Scientist: The target is an SMI1/KNR4 family protein from Spirosoma: MISFDQNGNLTPYSLVRLKTTDVFKHFVTDFPQSTARPILYEHFLSYVNDLTHLLDQSIHQWLGGSFISSKVDPNDIDCVNLIVFNESLEQSIDSLIPYLLIGGSRDTYYVDGHLIAIYPSTDERYEAITLPSIDYWRAFLMKDRQDNPRGIIELIDAN

The starting binder is a nanobody: QVKLEESGGGLVQAGGSLRLSCAASGRSISDLVMGWFRQTPGKERELVAAISRSGDITHYADSVKGRFTISRDNAKSTVYLQMNSLKPEDTAVYYCAAVDSESLIQYWGPGTQVTVSS

In silico complex, binder last:
Amino acid sequence: MISFDQNGNLTPYSLVRLKTTDVFKHFVTDFPQSTARPILYEHFLSYVNDLTHLLDQSIHQWLGGSFISSKVDPNDIDCVNLIVFNESLEQSIDSLIPYLLIGGSRDTYYVDGHLIAIYPSTDERYEAITLPSIDYWRAFLMKDRQDNPRGIIELIDAN
Amino acid sequence: QVKLEESGGGLVQAGGSLRLSCAASGRSISDLVMGWFRQTPGKERELVAAISRSGDITHYADSVKGRFTISRDNAKSTVYLQMNSLKPEDTAVYYCAAVDSESLIQYWGPGTQVTVSS
């Protein structure tokens, strides 16, 4: 069940689990007067395709920001990519520059993307790196600039 | 683990040049992807330039291509931003940033003000 509060923020204030087709319906099709949303969605699909090619793995994603709000014409999509850390990622890191830093993907894709490294739960870096990163980015995405709560999307058919 | 500190900011007339430096301490920067960001009041921080660990790959925002050059000196643990043909719209606080290639954790400096007068 998806709705927006009085500030335009997604409710419920949680990780709302949706398939990609449901994201298209709720945040593109259901905004028929938006000129920006169809374009942003198309660029987001290109972003995911290009990133997954570079990473050689499927990725798990959270979506946030004004695209996930009631704003008719948002400027970009906020995306956090949860990436399994492996040798392929380490070898690709220099090619990933546009994806590594907040704002780096905005010129090409209109996506404010970021990467979180996921280590196995048996690796000491899971508690040292993965869990704090998850906590930080979840908290970051689930508040607007006025510190009001908002829901975010967890994609359940991530590529 | 890494402390970043920017220097070289200041006031300059349009058309002028500045060189920013970012000194890193705590560890070698050879394993870090490095970048420069800027922020004006009321706006989100934006990427200006980034440079790979070896320096072989660079990335620039469209608004600064041809005018700004990022470089690094791993022996001195320092990253530079040469800013030429400055415009009033380049006025911002400039931040140095680093990304650990293994953890993907980001480190940020406190920023240095650049003001370009017309």

How does it sit, numbering each chain sequentially?

Colleague: These structures and binding effects are model predictions, so experiments could disagree. Binder V33, F37 and V99 cover a hydrophobic patch formed by target I97, L100 and L101. In CDR3, L104 rests against target I93, L115 and A117. R53 in CDR2 makes a salt bridge with target D94, and framework E44 makes another with target R145.

Scientist: What about S52D+I57V? Both CDR2 residues lie against target D94.

Colleague: That variant ranks far lower, with no reliable placement on the target. A new carboxylate beside D94 would plausibly be repelled, though the valine may contribute too.

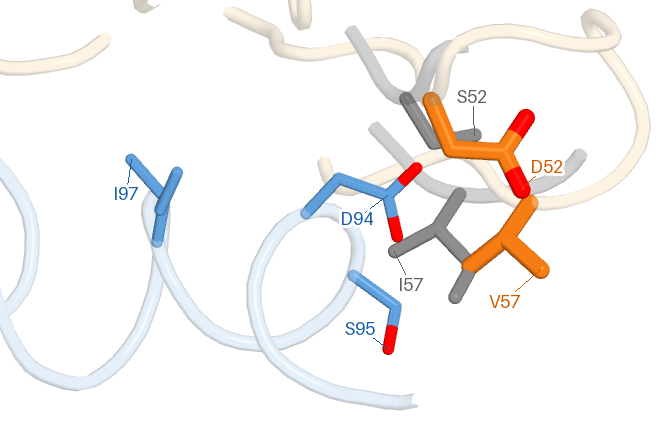
S52D+I57V near target D94, S95 and I97, with old side chains gray, new ones orange and target residues blue. Throughout, dashed lines are the polar contacts of just the one model drawn; the text follows the consensus of the predictions, so the two can differ.

Scientist: And E102G in CDR3? The glutamate touches target F85, forms a salt bridge with R125 and bonds to Y119 through its backbone.

Colleague: It is predicted to bind more tightly and becomes the baseline. Only the backbone bond survives at that position, but the pose shifts: binder L47 and V99 meet target I102, and H59 hydrogen-bonds to target D107. Glycine's flexibility may allow that adjustment, and the salt bridge appears dispensable.

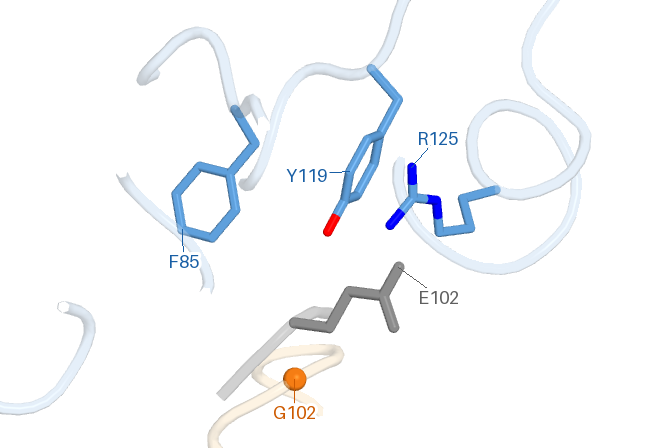
E102G with target F85, Y119 and R125.

Scientist: Next door, S103 touches target I129. What does S103D do?

Colleague: It ranks lower. Aspartate still reaches I129, but the pose moves and those new contacts with I102 and D107 disappear. A charge may be poorly suited to this hydrophobic neighbor.

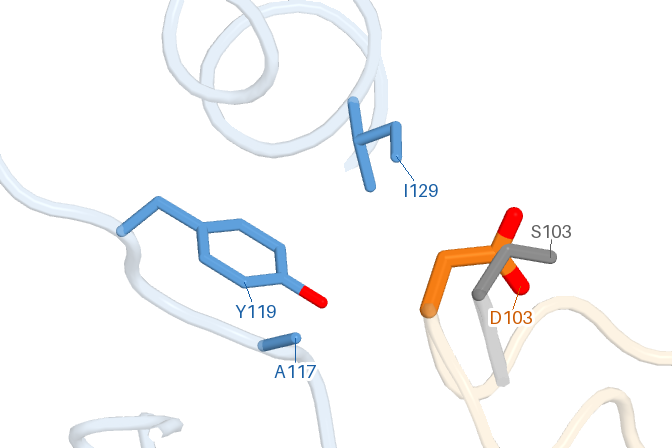
S103D with target A117, Y119 and I129.

Scientist: How about S103P+L104I? Besides the serine's I129 contact, the leucine sits among target F85, I93, L115 and A117.

Colleague: The pair ranks far lower, and its position on the target is uncertain. Proline restricts the backbone, and isoleucine branches closer to it than leucine does. Either could spoil the fit in this hydrophobic pocket.

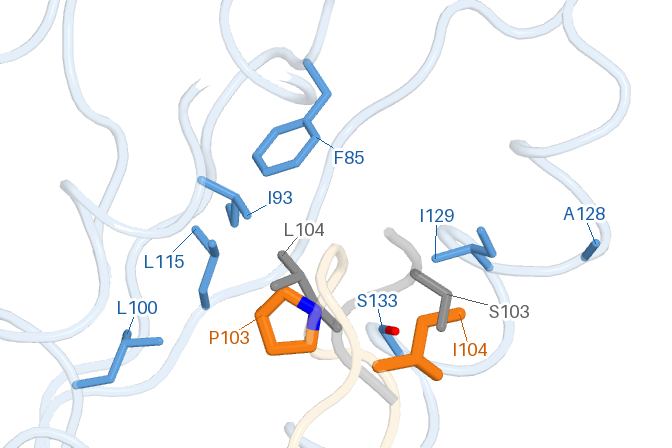
S103P+L104I laid onto the baseline's pose, with target F85, I93, L100, L115, A128, I129 and S133.

Scientist: Take I29F+D31R in CDR1, together with I57K. None of those positions has a steady target contact in the baseline.

Colleague: This variant ranks higher, and all three substitutions carry forward. R31 forms a salt bridge with target E90, while F29 and K57 make no lasting contact. The pose shifts, trading the I102 and D107 contacts of L47, V99 and H59 for contacts with target L100, G104 and D94. Replacing an acid with a base near E90 is a plausible benefit, but it isn't isolated.

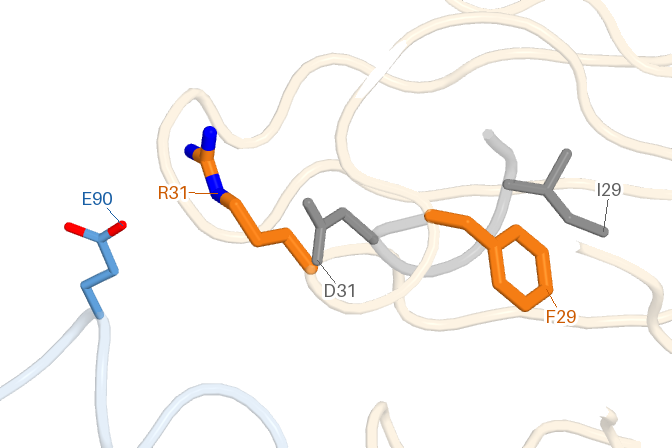
I29F and D31R with target E90.

Scientist: What happens with S52K+R53T? S52 touches target D94 again. R53 pairs with D94, leans on I93 and bonds to the backbone of E90 and Q91.

Colleague: Predicted binding is far weaker, and no dependable pose emerges. Threonine is too short and uncharged to reproduce the arginine's network, and a lysine next door apparently can't compensate.

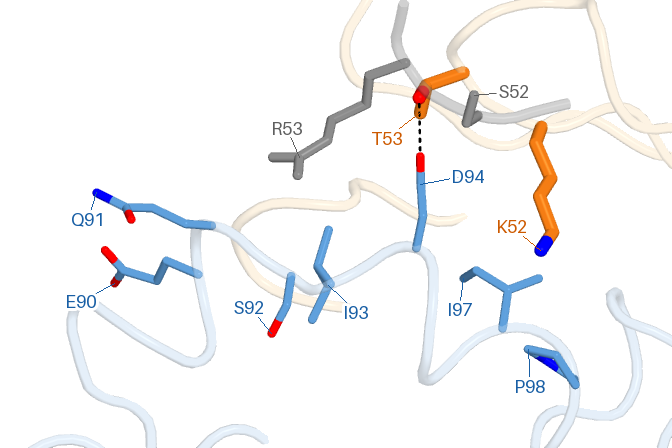
S52K+R53T beside target E90 through D94, I97 and P98.

Scientist: G102 has just its backbone bond to target Y119. How does G102P fare?

Colleague: It ranks below the baseline. That bond remains and K57 gains one to target S95, but R53 loses its bond to Q91 and L104 loses touch with F85. A stiffer loop may seat its neighbors less well.

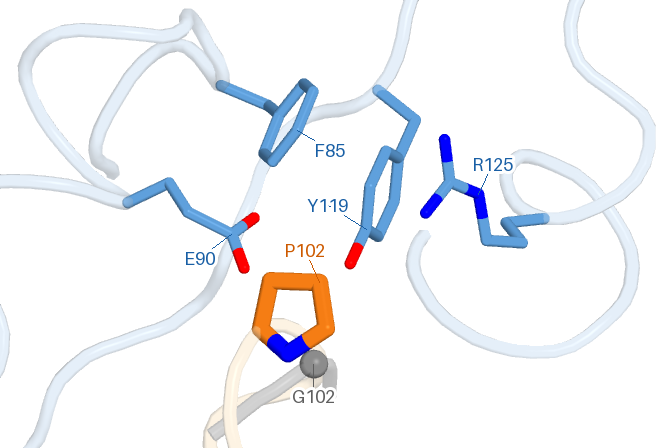
G102P with target F85, E90, Y119 and R125.

Scientist: Consider V33I+G102N+Q106N. V33 touches target I97 and L100, and G102 bonds to Y119. Q106 bonds to the L100 backbone and touches target L101 and I102.

Colleague: The ranking is about the same, so the baseline stays. Binder I33 touches I93 and I97, N102 keeps the Y119 bond, and N106 adds a backbone bond to I102. R53 loses contact with I93, so gains and losses may cancel.

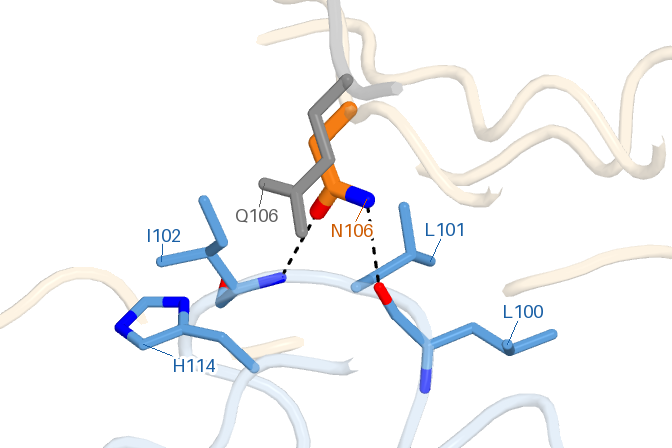
Q106N with target L100, L101, I102 and H114.

Scientist: What of S103A, at the serine against target I129?

Colleague: Binding is predicted to be weaker. Alanine still touches I129, so the contacts don't explain it. Serine's hydroxyl might help shape the loop, but that is conjecture.

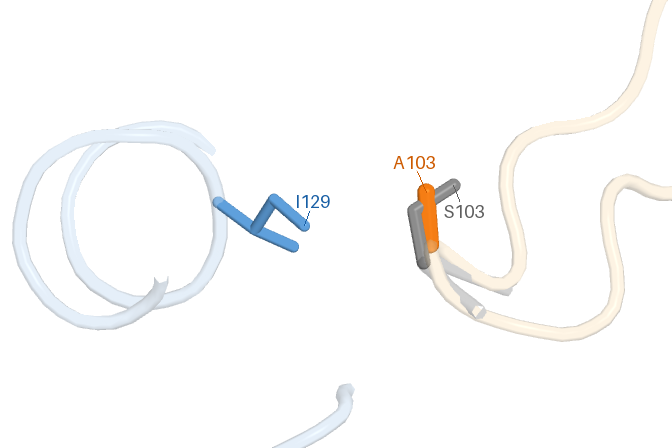
S103A with target I129.

Scientist: And R31Y+V99F+Q106H? R31 pairs with target E90, V99 touches L100 and L101, and Q106 has its L100 bond and its L101 and I102 contacts.

Colleague: That combination ranks lower. The E90 salt bridge goes, H106 keeps only I102, and F99 lies against I97, L100 and I102 in a shifted pose. Lost charge pairing or the bulkier ring could be responsible.

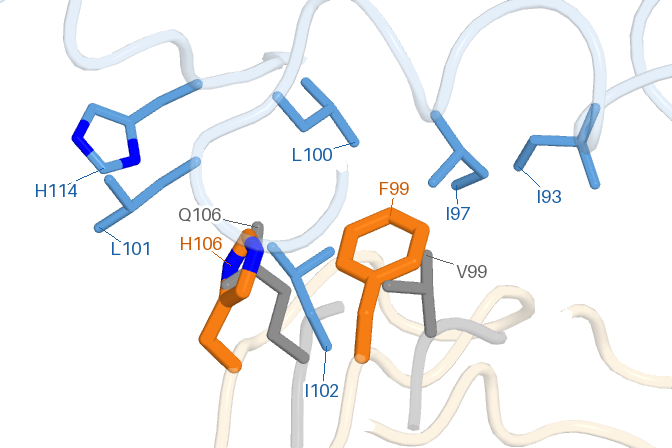
V99F and Q106H with target I93, I97, L100, L101, I102 and H114.

Scientist: What about S28T+G102E+Q106M? S28 in CDR1 has no steady contact, G102 holds target Y119, and Q106 lies along L100 to I102.

Colleague: There is little change in rank, and the baseline stands. T28 stays clear of the target and M106 touches only L101. E102 regains the R125 salt bridge but also approaches the acidic E90, which may offset the attraction.

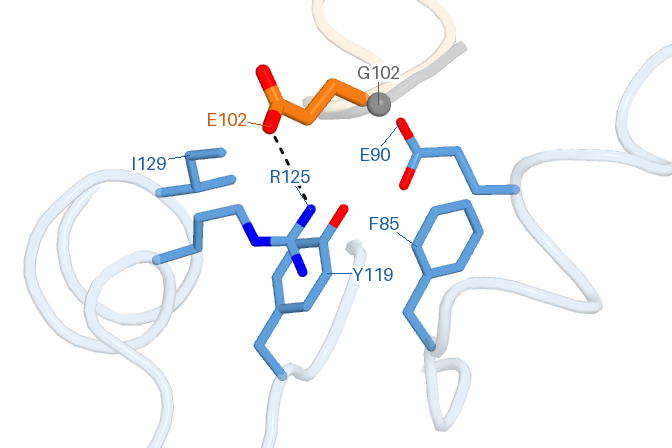
G102E with target F85, E90, Y119, R125 and I129.

Scientist: S101 in CDR3 rests on target I93. What comes of S101R?

Colleague: A large drop in rank, with no trustworthy bound arrangement. There is probably too little room against I93 for a long, charged side chain.

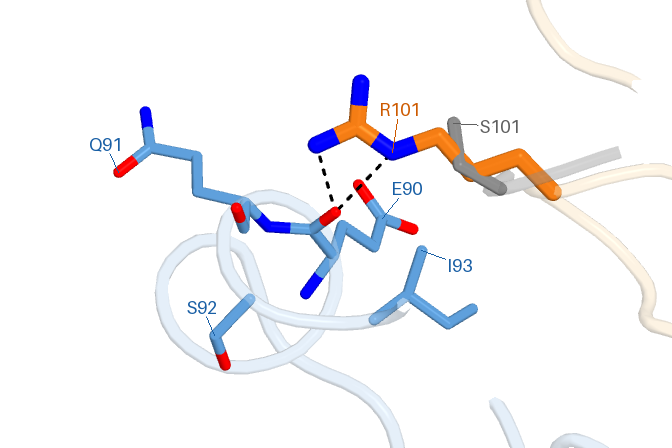
S101R with target E90, Q91, S92 and I93.

Scientist: How does V99M+G102M compare, replacing the valine on target L100 and L101 and the glycine at Y119?

Colleague: It is expected to bind more weakly. M99 keeps only L100, and M102 adds nothing to the backbone bond. V33 and Q106 also lose contacts on the patch, suggesting that longer side chains fit less snugly here.

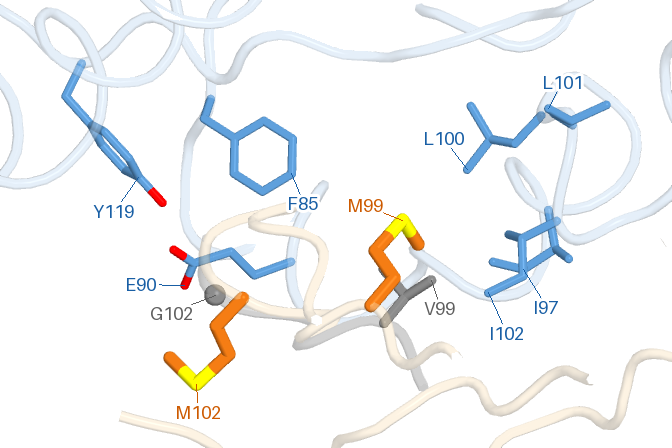
V99M+G102M with target F85, E90, I97, L100, L101, I102 and Y119.

Scientist: Then S28T+Q106L? Again S28 makes no steady contact, while Q106 bonds to target L100 and touches L101 and I102.

Colleague: This one ranks higher and becomes the baseline. T28 remains out of contact, and L106 only grazes I102. The pose shifts so that L47 and V99 return to I102 and H59 to D107. Giving up the glutamine's bond may permit this, though neither substitution is tested alone.

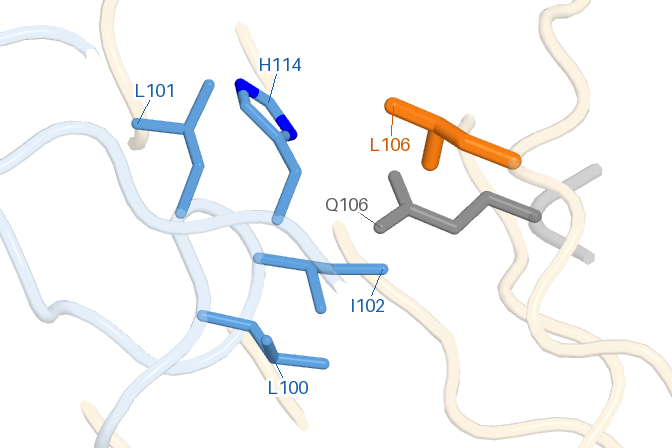
Q106L with target L100, L101, I102 and H114.

Scientist: What follows from G102S+I105L+L106D? G102 now just brushes target Y119 and I129, I105 has no steady contact, and L106 skims I102.

Colleague: The variant falls in rank. S102 makes the Y119 backbone bond and L105 brushes target S133, but D106 holds on to nothing. An acid beside the hydrophobic patch is one possible cost among the three.

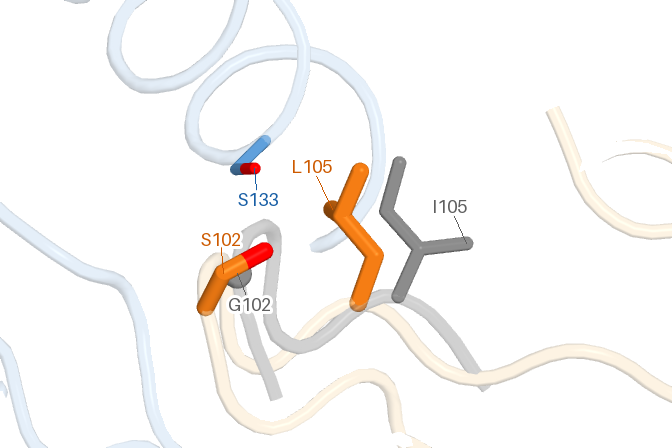
G102S and I105L with target S133.

Scientist: And R53S? Here the arginine bonds to the target's Q91 backbone, touches I93 and pairs with D94.

Colleague: It is predicted to bind far more weakly. Serine manages a hydrogen bond to D94 but loses the rest. As a lone substitution, it gives good evidence that the arginine's reach and charge matter.

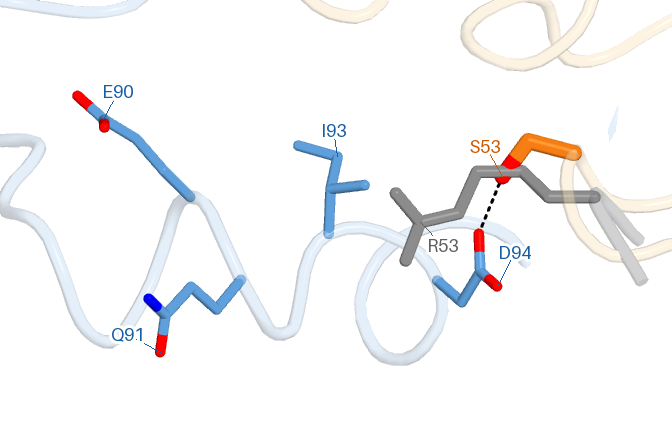
R53S with target E90, Q91, I93 and D94.

Scientist: What about V33L+M34I+R53I? V33 touches target I97, M34 grazes I102, and R53 has those same three partners.

Colleague: It ranks lower. L33 adds contact with I102, and I34 still only grazes it. Binder I53 bonds to D94 through its backbone, and S54 gains a bond there too. These additions seem not to repay the lost salt bridge.

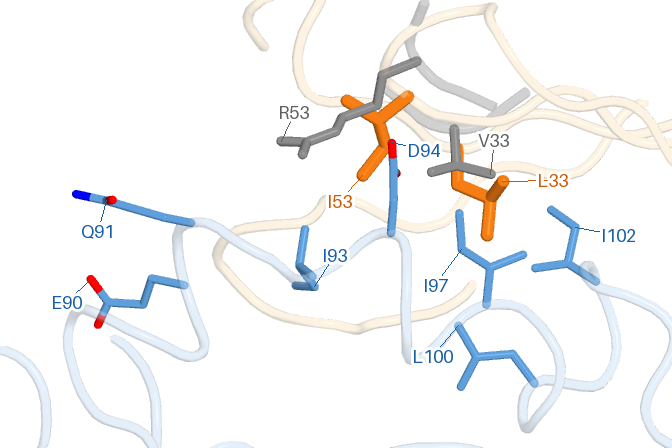
V33L and R53I with target E90, Q91, I93, D94, I97, L100 and I102.

Scientist: Which design is best overall?

Colleague: The one carrying S28T+I29F+D31R+I57K+E102G+Q106L. It ranks far higher than the start, with moderate confidence in its predicted interface.

Its sequence is: QVKLEESGGGLVQAGGSLRLSCAASGRTFSRLVMGWFRQTPGKERELVAAISRSGDKTHYADSVKGRFTISRDNAKSTVYLQMNSLKPEDTAVYYCAAVDSGSLILYWGPGTQVTVSS

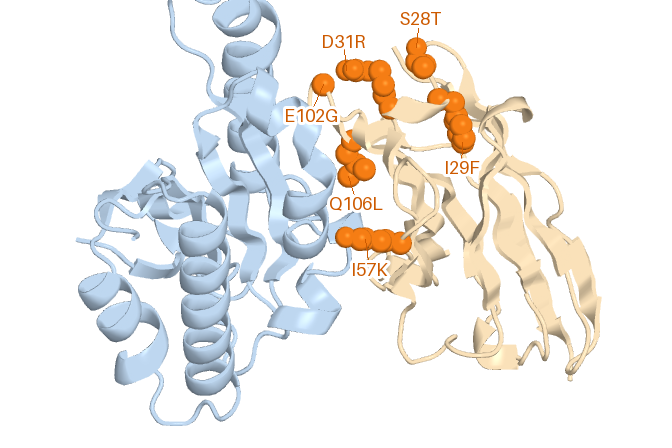
The final complex, with target pale blue, binder pale orange and substituted side chains as orange spheres.

Scientist: So what does this target want from a binder?

Colleague: The predictions favor arginine at binder position 53, pairing with target D94, and hydrophobic cover for two neighboring surfaces. V33, F37, L47 and V99 cover target I97, L101 and I102, while L104 sits among F85, I93, L115 and A117. Around them, H59 bonds to target D107, and E44 pairs with R106 and R145 despite the nearby acids D76 and D112.

In CDR3 they favor serine at 101 and 103 and glycine at 102, although asparagine or glutamate at 102 holds level in some combinations. Arginine at 31 and leucine at 106 come with improvements, but only alongside other substitutions, and neither is a firm contact in the final pose.

They disfavor replacing R53, arginine at 101, proline at 102, and aspartate or alanine at 103. Combined variants also warn, less certainly, against charges at 52, larger residues at 99, aspartate at 106 and disturbing L104.